# Designing an antibody against ribosomal protein L33

An arginine on a loop of the target, 50S ribosomal protein L33, lay against the light chain of the starting antibody Fv, where it met a tyrosine ring and a glutamate's negative charge. Nearby, the target's strands presented a largely hydrophobic surface to both antibody chains. All structures and outcomes here were predicted by computer, and none was tested experimentally.

Target: MAFADKNPKGVTYYLHTMVVRLKGSGKKQTIYYFARKVGRNALDRVPSGYKVIHSRRTGLPLLKKG

Starting design: VH: QVQLVQSGAEVKKPGSSVKVSCKASGGDFSFMFIHWVRQAPGQGLEWMGIIIIMLGKTYYNQRFKGRVTITADESTSTAYMELSSLRSEDTAVYYCARVATDTDPKLAIDVWGQGTLVTVSS VL: DIVMTQTPLSLSVTPGQPASISCRSSQSLLSSNGYTRLHWYLQKPGQSPQLLIYEVSNRDSGVPDRFSGSGSGTDFTLKISRVEAEDVGVYYCMQSLYISPTFGQGTKLEIK

Predicted starting complex, target first:
Amino acid sequence: MAFADKNPKGVTYYLHTMVVRLKGSGKKQTIYYFARKVGRNALDRVPSGYKVIHSRRTGLPLLKKG
Amino acid sequence: QVQLVQSGAEVKKPGSSVKVSCKASGGDFSFMFIHWVRQAPGQGLEWMGIIIIMLGKTYYNQRFKGRVTITADESTSTAYMELSSLRSEDTAVYYCARVATDTDPKLAIDVWGQGTLVTVSS
Amino acid sequence: DIVMTQTPLSLSVTPGQPASISCRSSQSLLSSNGYTRLHWYLQKPGQSPQLLIYEVSNRDSGVPDRFSGSGSGTDFTLKISRVEAEDVGVYYCMQSLYISPTFGQGTKLEIK
């Protein structure tokens, strides 16, 4: 079940993740993003060490460390 | 319907830079991943990099050794790719291409720009 | 990098006959959440690439059912059951397992 965030304007967004493989080293980096629909990369919980913040201008949720 | 419209063809001298624009219409630009892919004459497709519009994050193919800079302007729904220190081997058609994250769960490139021919000659 | 290898690099086909294109990846394209991130594109002469098949076997909207895809893991096949004149062009497989996609070398399909 995808993690859902209802922003201050009442709009629901779903958390997603994607892995970047960095060329050269082959190391993996994980990124997080929100979207209006549940997609292939949906994530069921906010990862440890992150919190949801919202853009003041758009209300769009983002993950921030802390 | 989503369209990506690119800036026109350019002829450049070696050592100079080129900046190609890619304007998106129809769709929500913030939820797009914009790839840049080039195709040298008679050759296949070569990935150059990506911008994740919502995050402002970019990732590049290391083969370009820092010569590529990808940016975006959300107010105009336009992505840009700048390639510096041009060489004759950089002669190619440059495409922008998008992945929609909010309307298309398959996460495949589904819309391509028309391409921009960049010719590098002395 | 995930290397994508297509065979053959060129096909010449009589109209109405089948065609088959193979794509092999240097590692499995199955994601940790169960989706196989292999896609097929057609670039018709003078045009940008266009999506044909996503996630191995799903036809994009408007793609004729004579196109079919199959495979798993590292080995994938695009088939055209009856080649038509509008099918000419270069076919590419592409992986999107990670953020940096890679393409096969392309397979040029011609009518003889």

Residues are numbered sequentially along each chain, not by an antibody scheme. Each variant was compared with the template, the best design up to that point.

Variant 1. Heavy-chain D28->Y and F31->Y lowered predicted affinity. D28 had formed a salt bridge with target R36, which the neutral tyrosine only grazed. F31 had nestled against target Y13, A35, R36 and L60, whereas Y31 met F34 and L60. Heavy-chain D102 also lost its salt bridge to R36. Leaving that arginine without its acidic partners probably hurt, though the substitutions were not tested separately.

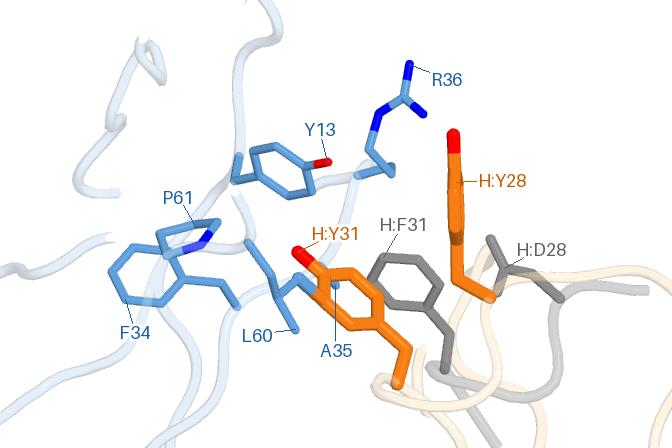
Heavy-chain D28->Y and F31->Y near target Y13, R36 and L60, with old side chains gray, new ones orange and target residues blue. Here and below, any dashes link polar atoms that lie close in one sampled model; only those that persist from model to model count as bonds in the text.

Variant 2. With heavy-chain D28->L and Y59->R, predicted affinity fell. The complex could not be modelled reliably, leaving only the old contacts as clues. Leucine could not reproduce the salt bridge to target R36, and arginine may have been a poor replacement for a ring that covered target V20 and L22 and hydrogen-bonded to Q29.

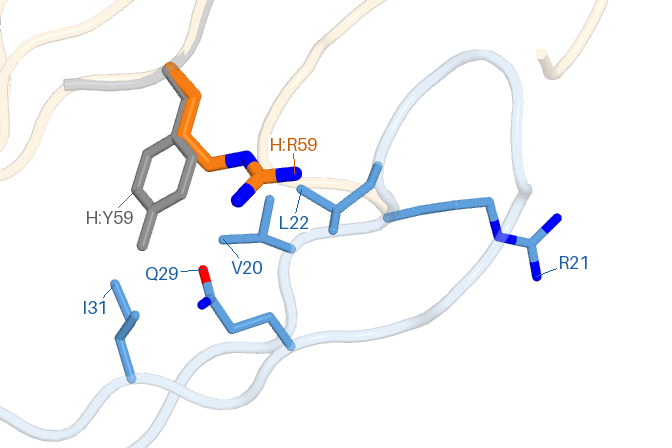
Heavy-chain Y59->R, overlaid on the template's pose beside target V20, L22 and Q29.

Variant 3. Pairing heavy-chain K106->W with light-chain I99->W sent predicted affinity sharply down, with no dependable binding geometry. K106 had only brushed target R40, while I99 had rested on target M18 and V20. A bulky indole might have crowded that strand surface, but either tryptophan could have been responsible.

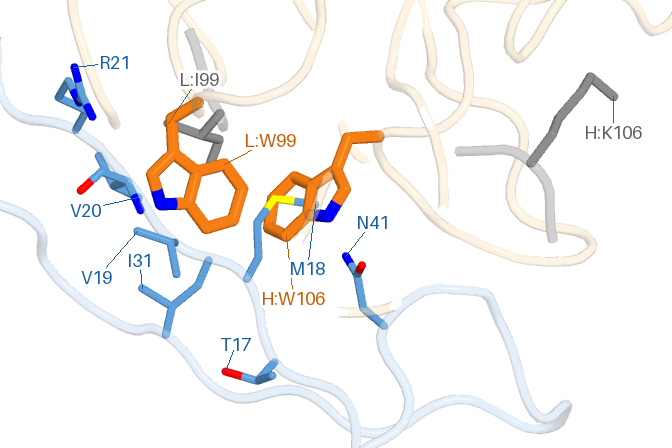
Light-chain I99->W and heavy-chain K106->W, overlaid on the template's pose near target M18, V20 and N41.

Variant 4. Heavy-chain T103->I and light-chain Y35->R brought a large fall in predicted affinity, and the antibody's placement became uncertain. T103 had made only glancing contact with target K37. Y35 had lain against target R40, so its replacement would have put two positive charges close together.

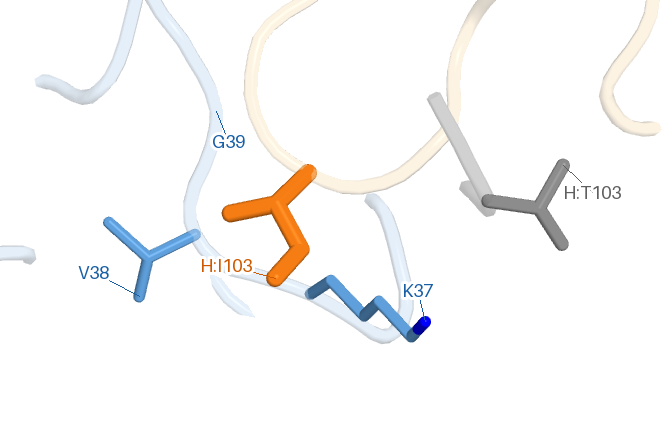
Heavy-chain T103->I, superimposed on the template's pose by target K37, V38 and G39.

Variant 5. After heavy-chain Y59->N and light-chain Y35->A, predicted affinity fell steeply, and no trustworthy pose emerged. The smaller side chains presumably could not cover target V20 and L22, or R40, as the respective rings had done. Their individual costs remained unknown.

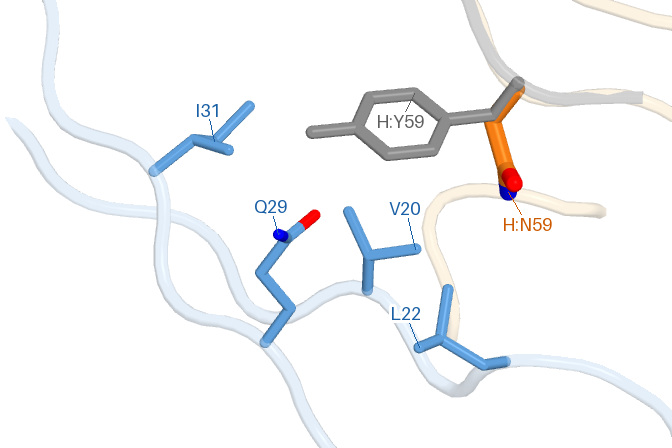
Heavy-chain Y59->N, placed on the template's pose with target V20, L22 and Q29.

Variant 6. Light-chain E55->Q reduced predicted affinity. Glutamine still touched target R40, but a hydrogen bond replaced the salt bridge. Since the two side chains are nearly the same shape, the missing charge was the likely cause. Elsewhere, heavy-chain P105 gained contact with R40, and heavy-chain D102 lost its salt bridge to target R36.

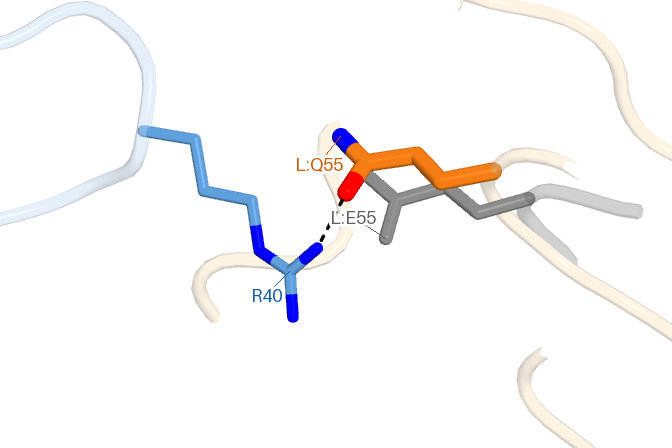
Light-chain E55->Q beside target R40.

Variant 7. Light-chain Y35->R on its own cut predicted affinity sharply and left the pose unresolved. Losing the ring against target R40, perhaps compounded by charge repulsion, offered a plausible explanation. This substitution was enough to account for variant 4, so heavy-chain T103->I could not be judged.

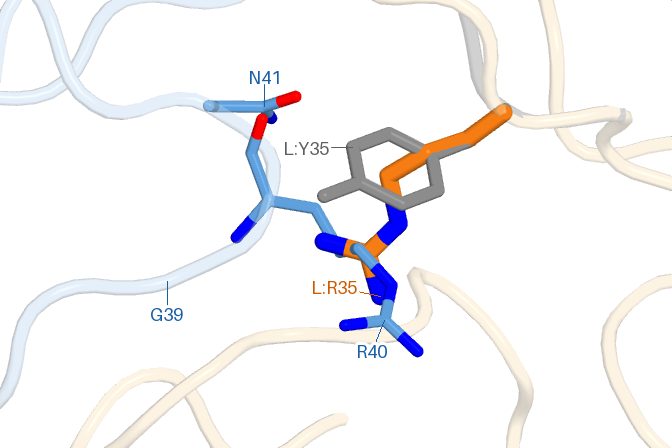
Light-chain Y35->R, overlaid on the template's pose near target G39, R40 and N41.

Variant 8. Heavy-chain T101->S left predicted affinity about level. Serine touched target Y33 as threonine had, suggesting that threonine's extra methyl group contributed little.

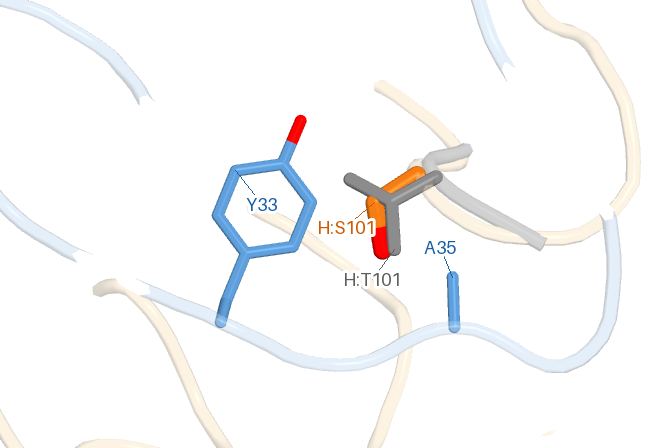
Heavy-chain T101->S with target Y33 and A35.

Variant 9. With heavy-chain K57->W, predicted affinity dropped. Lysine had scarcely reached target I31, while tryptophan lay against both Q29 and I31. However, heavy-chain Y59 exchanged its hydrogen bond to target Q29 for one to the target K23 backbone. Disturbing that neighbor may have outweighed the added packing.

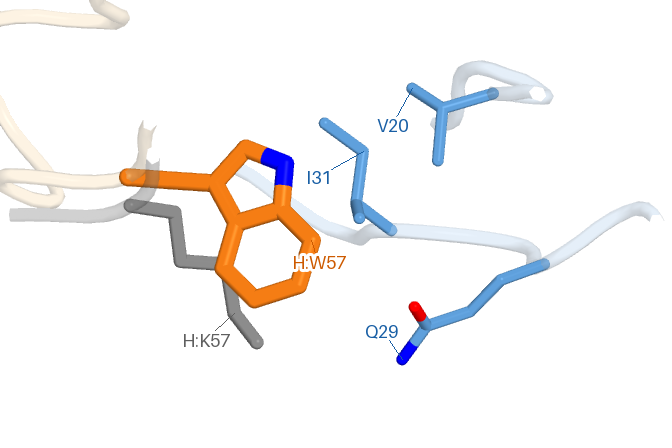
Heavy-chain K57->W next to target Q29 and I31.

Variant 10. Light-chain N33->R made little difference to predicted affinity. Arginine kept the hydrogen bond to the target R40 backbone, added one to the A42 backbone and leaned on N41. The extra contacts brought no evident benefit, and the starting design remained the template.

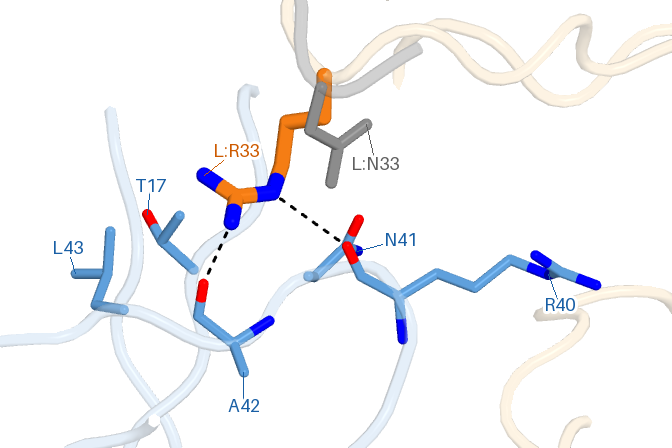
Light-chain N33->R alongside target R40, N41 and A42.

Variant 11. Heavy-chain A100->S raised predicted affinity, and this variant became the template. Neither residue touched the target consistently, so the contacts did not explain the gain. An effect on the shape of CDR-H3, the loop holding this position, was one possibility.

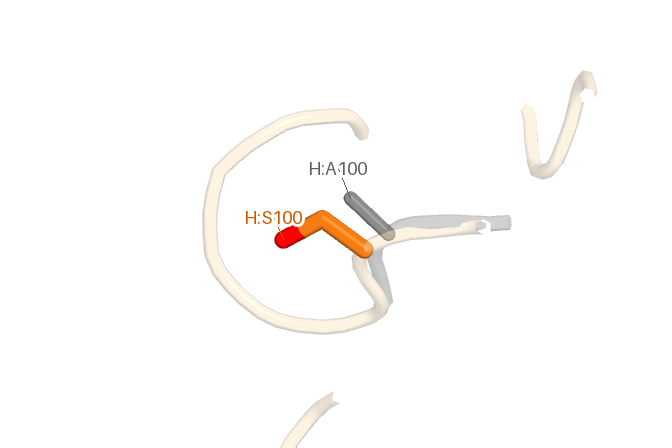
Heavy-chain A100->S, with no target residue close enough to show.

Variant 12. With heavy-chain L107->M and light-chain R37->F, predicted affinity rose, and both were carried forward. Both old residues had contacted target N41. Methionine instead reached target M18, and phenylalanine settled against R40. Heavy-chain T103 also gained a backbone hydrogen bond to target K37, and light-chain N33 bonded to the target A42 backbone. Exchanging a positive charge for a ring beside R40 made chemical sense, as did pairing the methionines, but neither substitution could be credited alone.

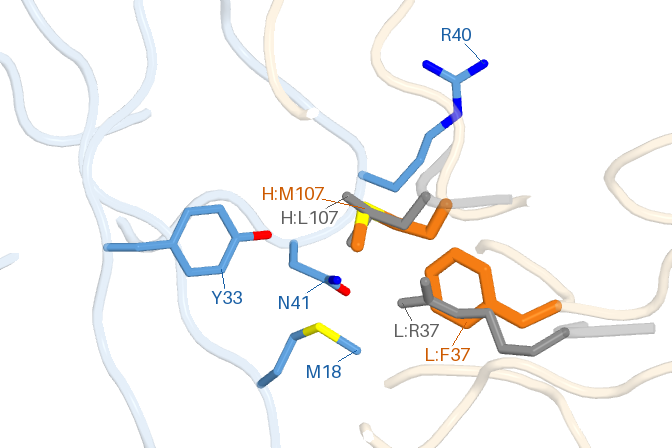
Heavy-chain L107->M and light-chain R37->F among target M18, R40 and N41.

Variant 13. Combining heavy-chain K106->N with light-chain N33->R lowered predicted affinity. Where lysine had skimmed target R40, asparagine touched M18 and hydrogen-bonded to N41. Light-chain R33 touched target N41 and kept the bond to the A42 backbone, but lost the one to R40. The antibody also shifted on the target, giving up some heavy-chain packing on the strands.

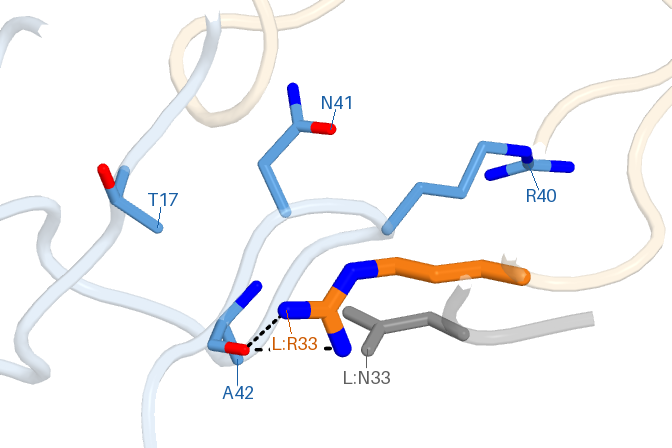
Light-chain N33->R near target T17, R40, N41 and A42.

Variant 14. Heavy-chain K106->N alone made predicted affinity fall. Asparagine again engaged target M18 and N41, and the pose again moved. As in variant 13, heavy-chain F31, F33 and M54 lost contact with target A35, Y33 and F34, respectively. New contacts from heavy-chain T103 and L55 apparently did not compensate. This pointed to K106->N as the main problem in both variants.

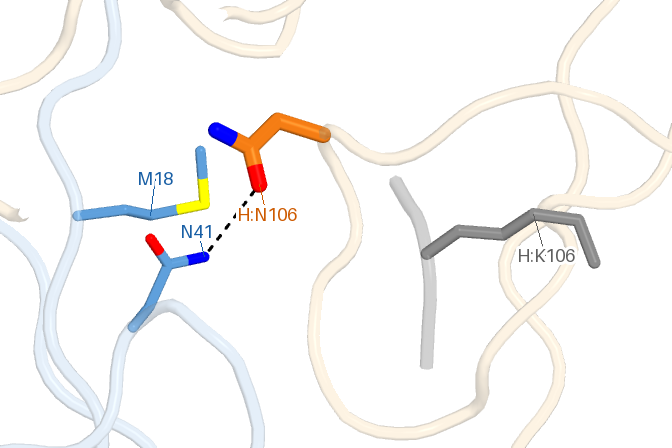
Heavy-chain K106->N by target M18 and N41, with the template overlaid on the new pose.

Variant 15. Heavy-chain T101->I together with light-chain I99->L lifted predicted affinity, and both entered the template. I101 stayed against target Y33 with a more hydrophobic side chain. L99 retained the packing on target M18 and V20 and the backbone hydrogen bond with V19, and also reached I31. Heavy-chain Y59 gained packing against target Q29. Better coverage of the strands probably helped, though each substitution's share was unknown.

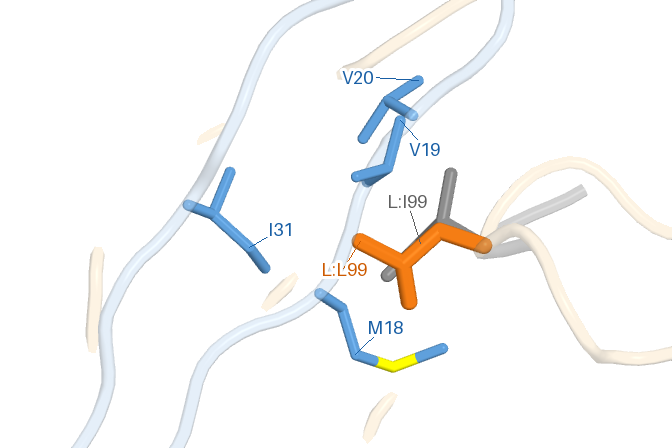
Light-chain I99->L with target M18, V19, V20 and I31.

Variant 16. After light-chain F37->Y and S100->L, predicted affinity was essentially unchanged, and neither was kept. Tyrosine stayed against target R40 and added a hydrogen bond to N41. Leucine traded serine's bond to the target R21 backbone for contact with V20. The bonds to target K37 and A42 gained in variant 12 disappeared, so gains and losses may have cancelled.

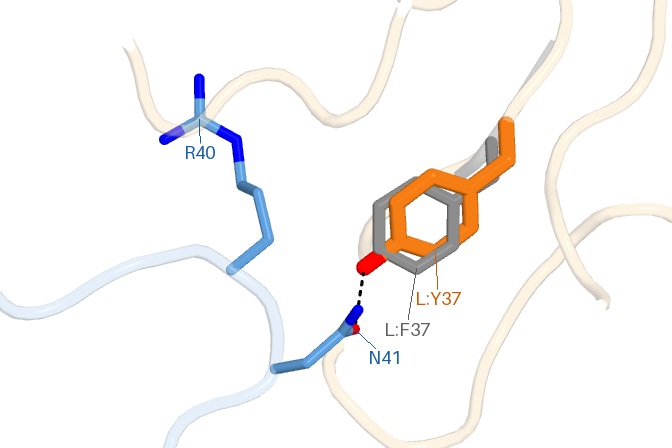
Light-chain F37->Y beside target R40 and N41.

The best design was variant 15, carrying heavy-chain A100->S, T101->I and L107->M with light-chain R37->F and I99->L. Its predicted affinity was far above the starting design's, and its interface was modelled with confidence.

Final design: VH: QVQLVQSGAEVKKPGSSVKVSCKASGGDFSFMFIHWVRQAPGQGLEWMGIIIIMLGKTYYNQRFKGRVTITADESTSTAYMELSSLRSEDTAVYYCARVSIDTDPKMAIDVWGQGTLVTVSS VL: DIVMTQTPLSLSVTPGQPASISCRSSQSLLSSNGYTFLHWYLQKPGQSPQLLIYEVSNRDSGVPDRFSGSGSGTDFTLKISRVEAEDVGVYYCMQSLYLSPTFGQGTKLEIK

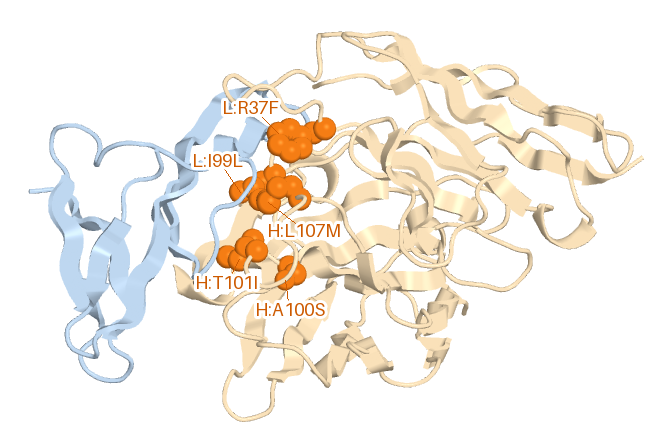
The final complex, with the target pale blue, the antibody pale orange and the substituted side chains as orange spheres.

The predictions favored a binder that met the target's loop arginines with acids and aromatic rings. For target R40, that meant a negative charge at light-chain 55, tyrosine at light-chain 35 and a ring at light-chain 37. For target R36, it meant heavy-chain D28 and D102, with F31 alongside. On the strands, the preferred designs placed hydrophobic side chains over target M18, V20, I31 and Y33, using light-chain L99 and heavy-chain Y59, I101 and M107, though much of this evidence came from paired substitutions. Serine was favored at heavy-chain 100 for reasons the contacts did not reveal.

The changes to avoid were arginine at light-chain 35, neutralizing light-chain E55, and substitutions such as heavy-chain K57->W and K106->N, which made new contacts while disrupting existing ones.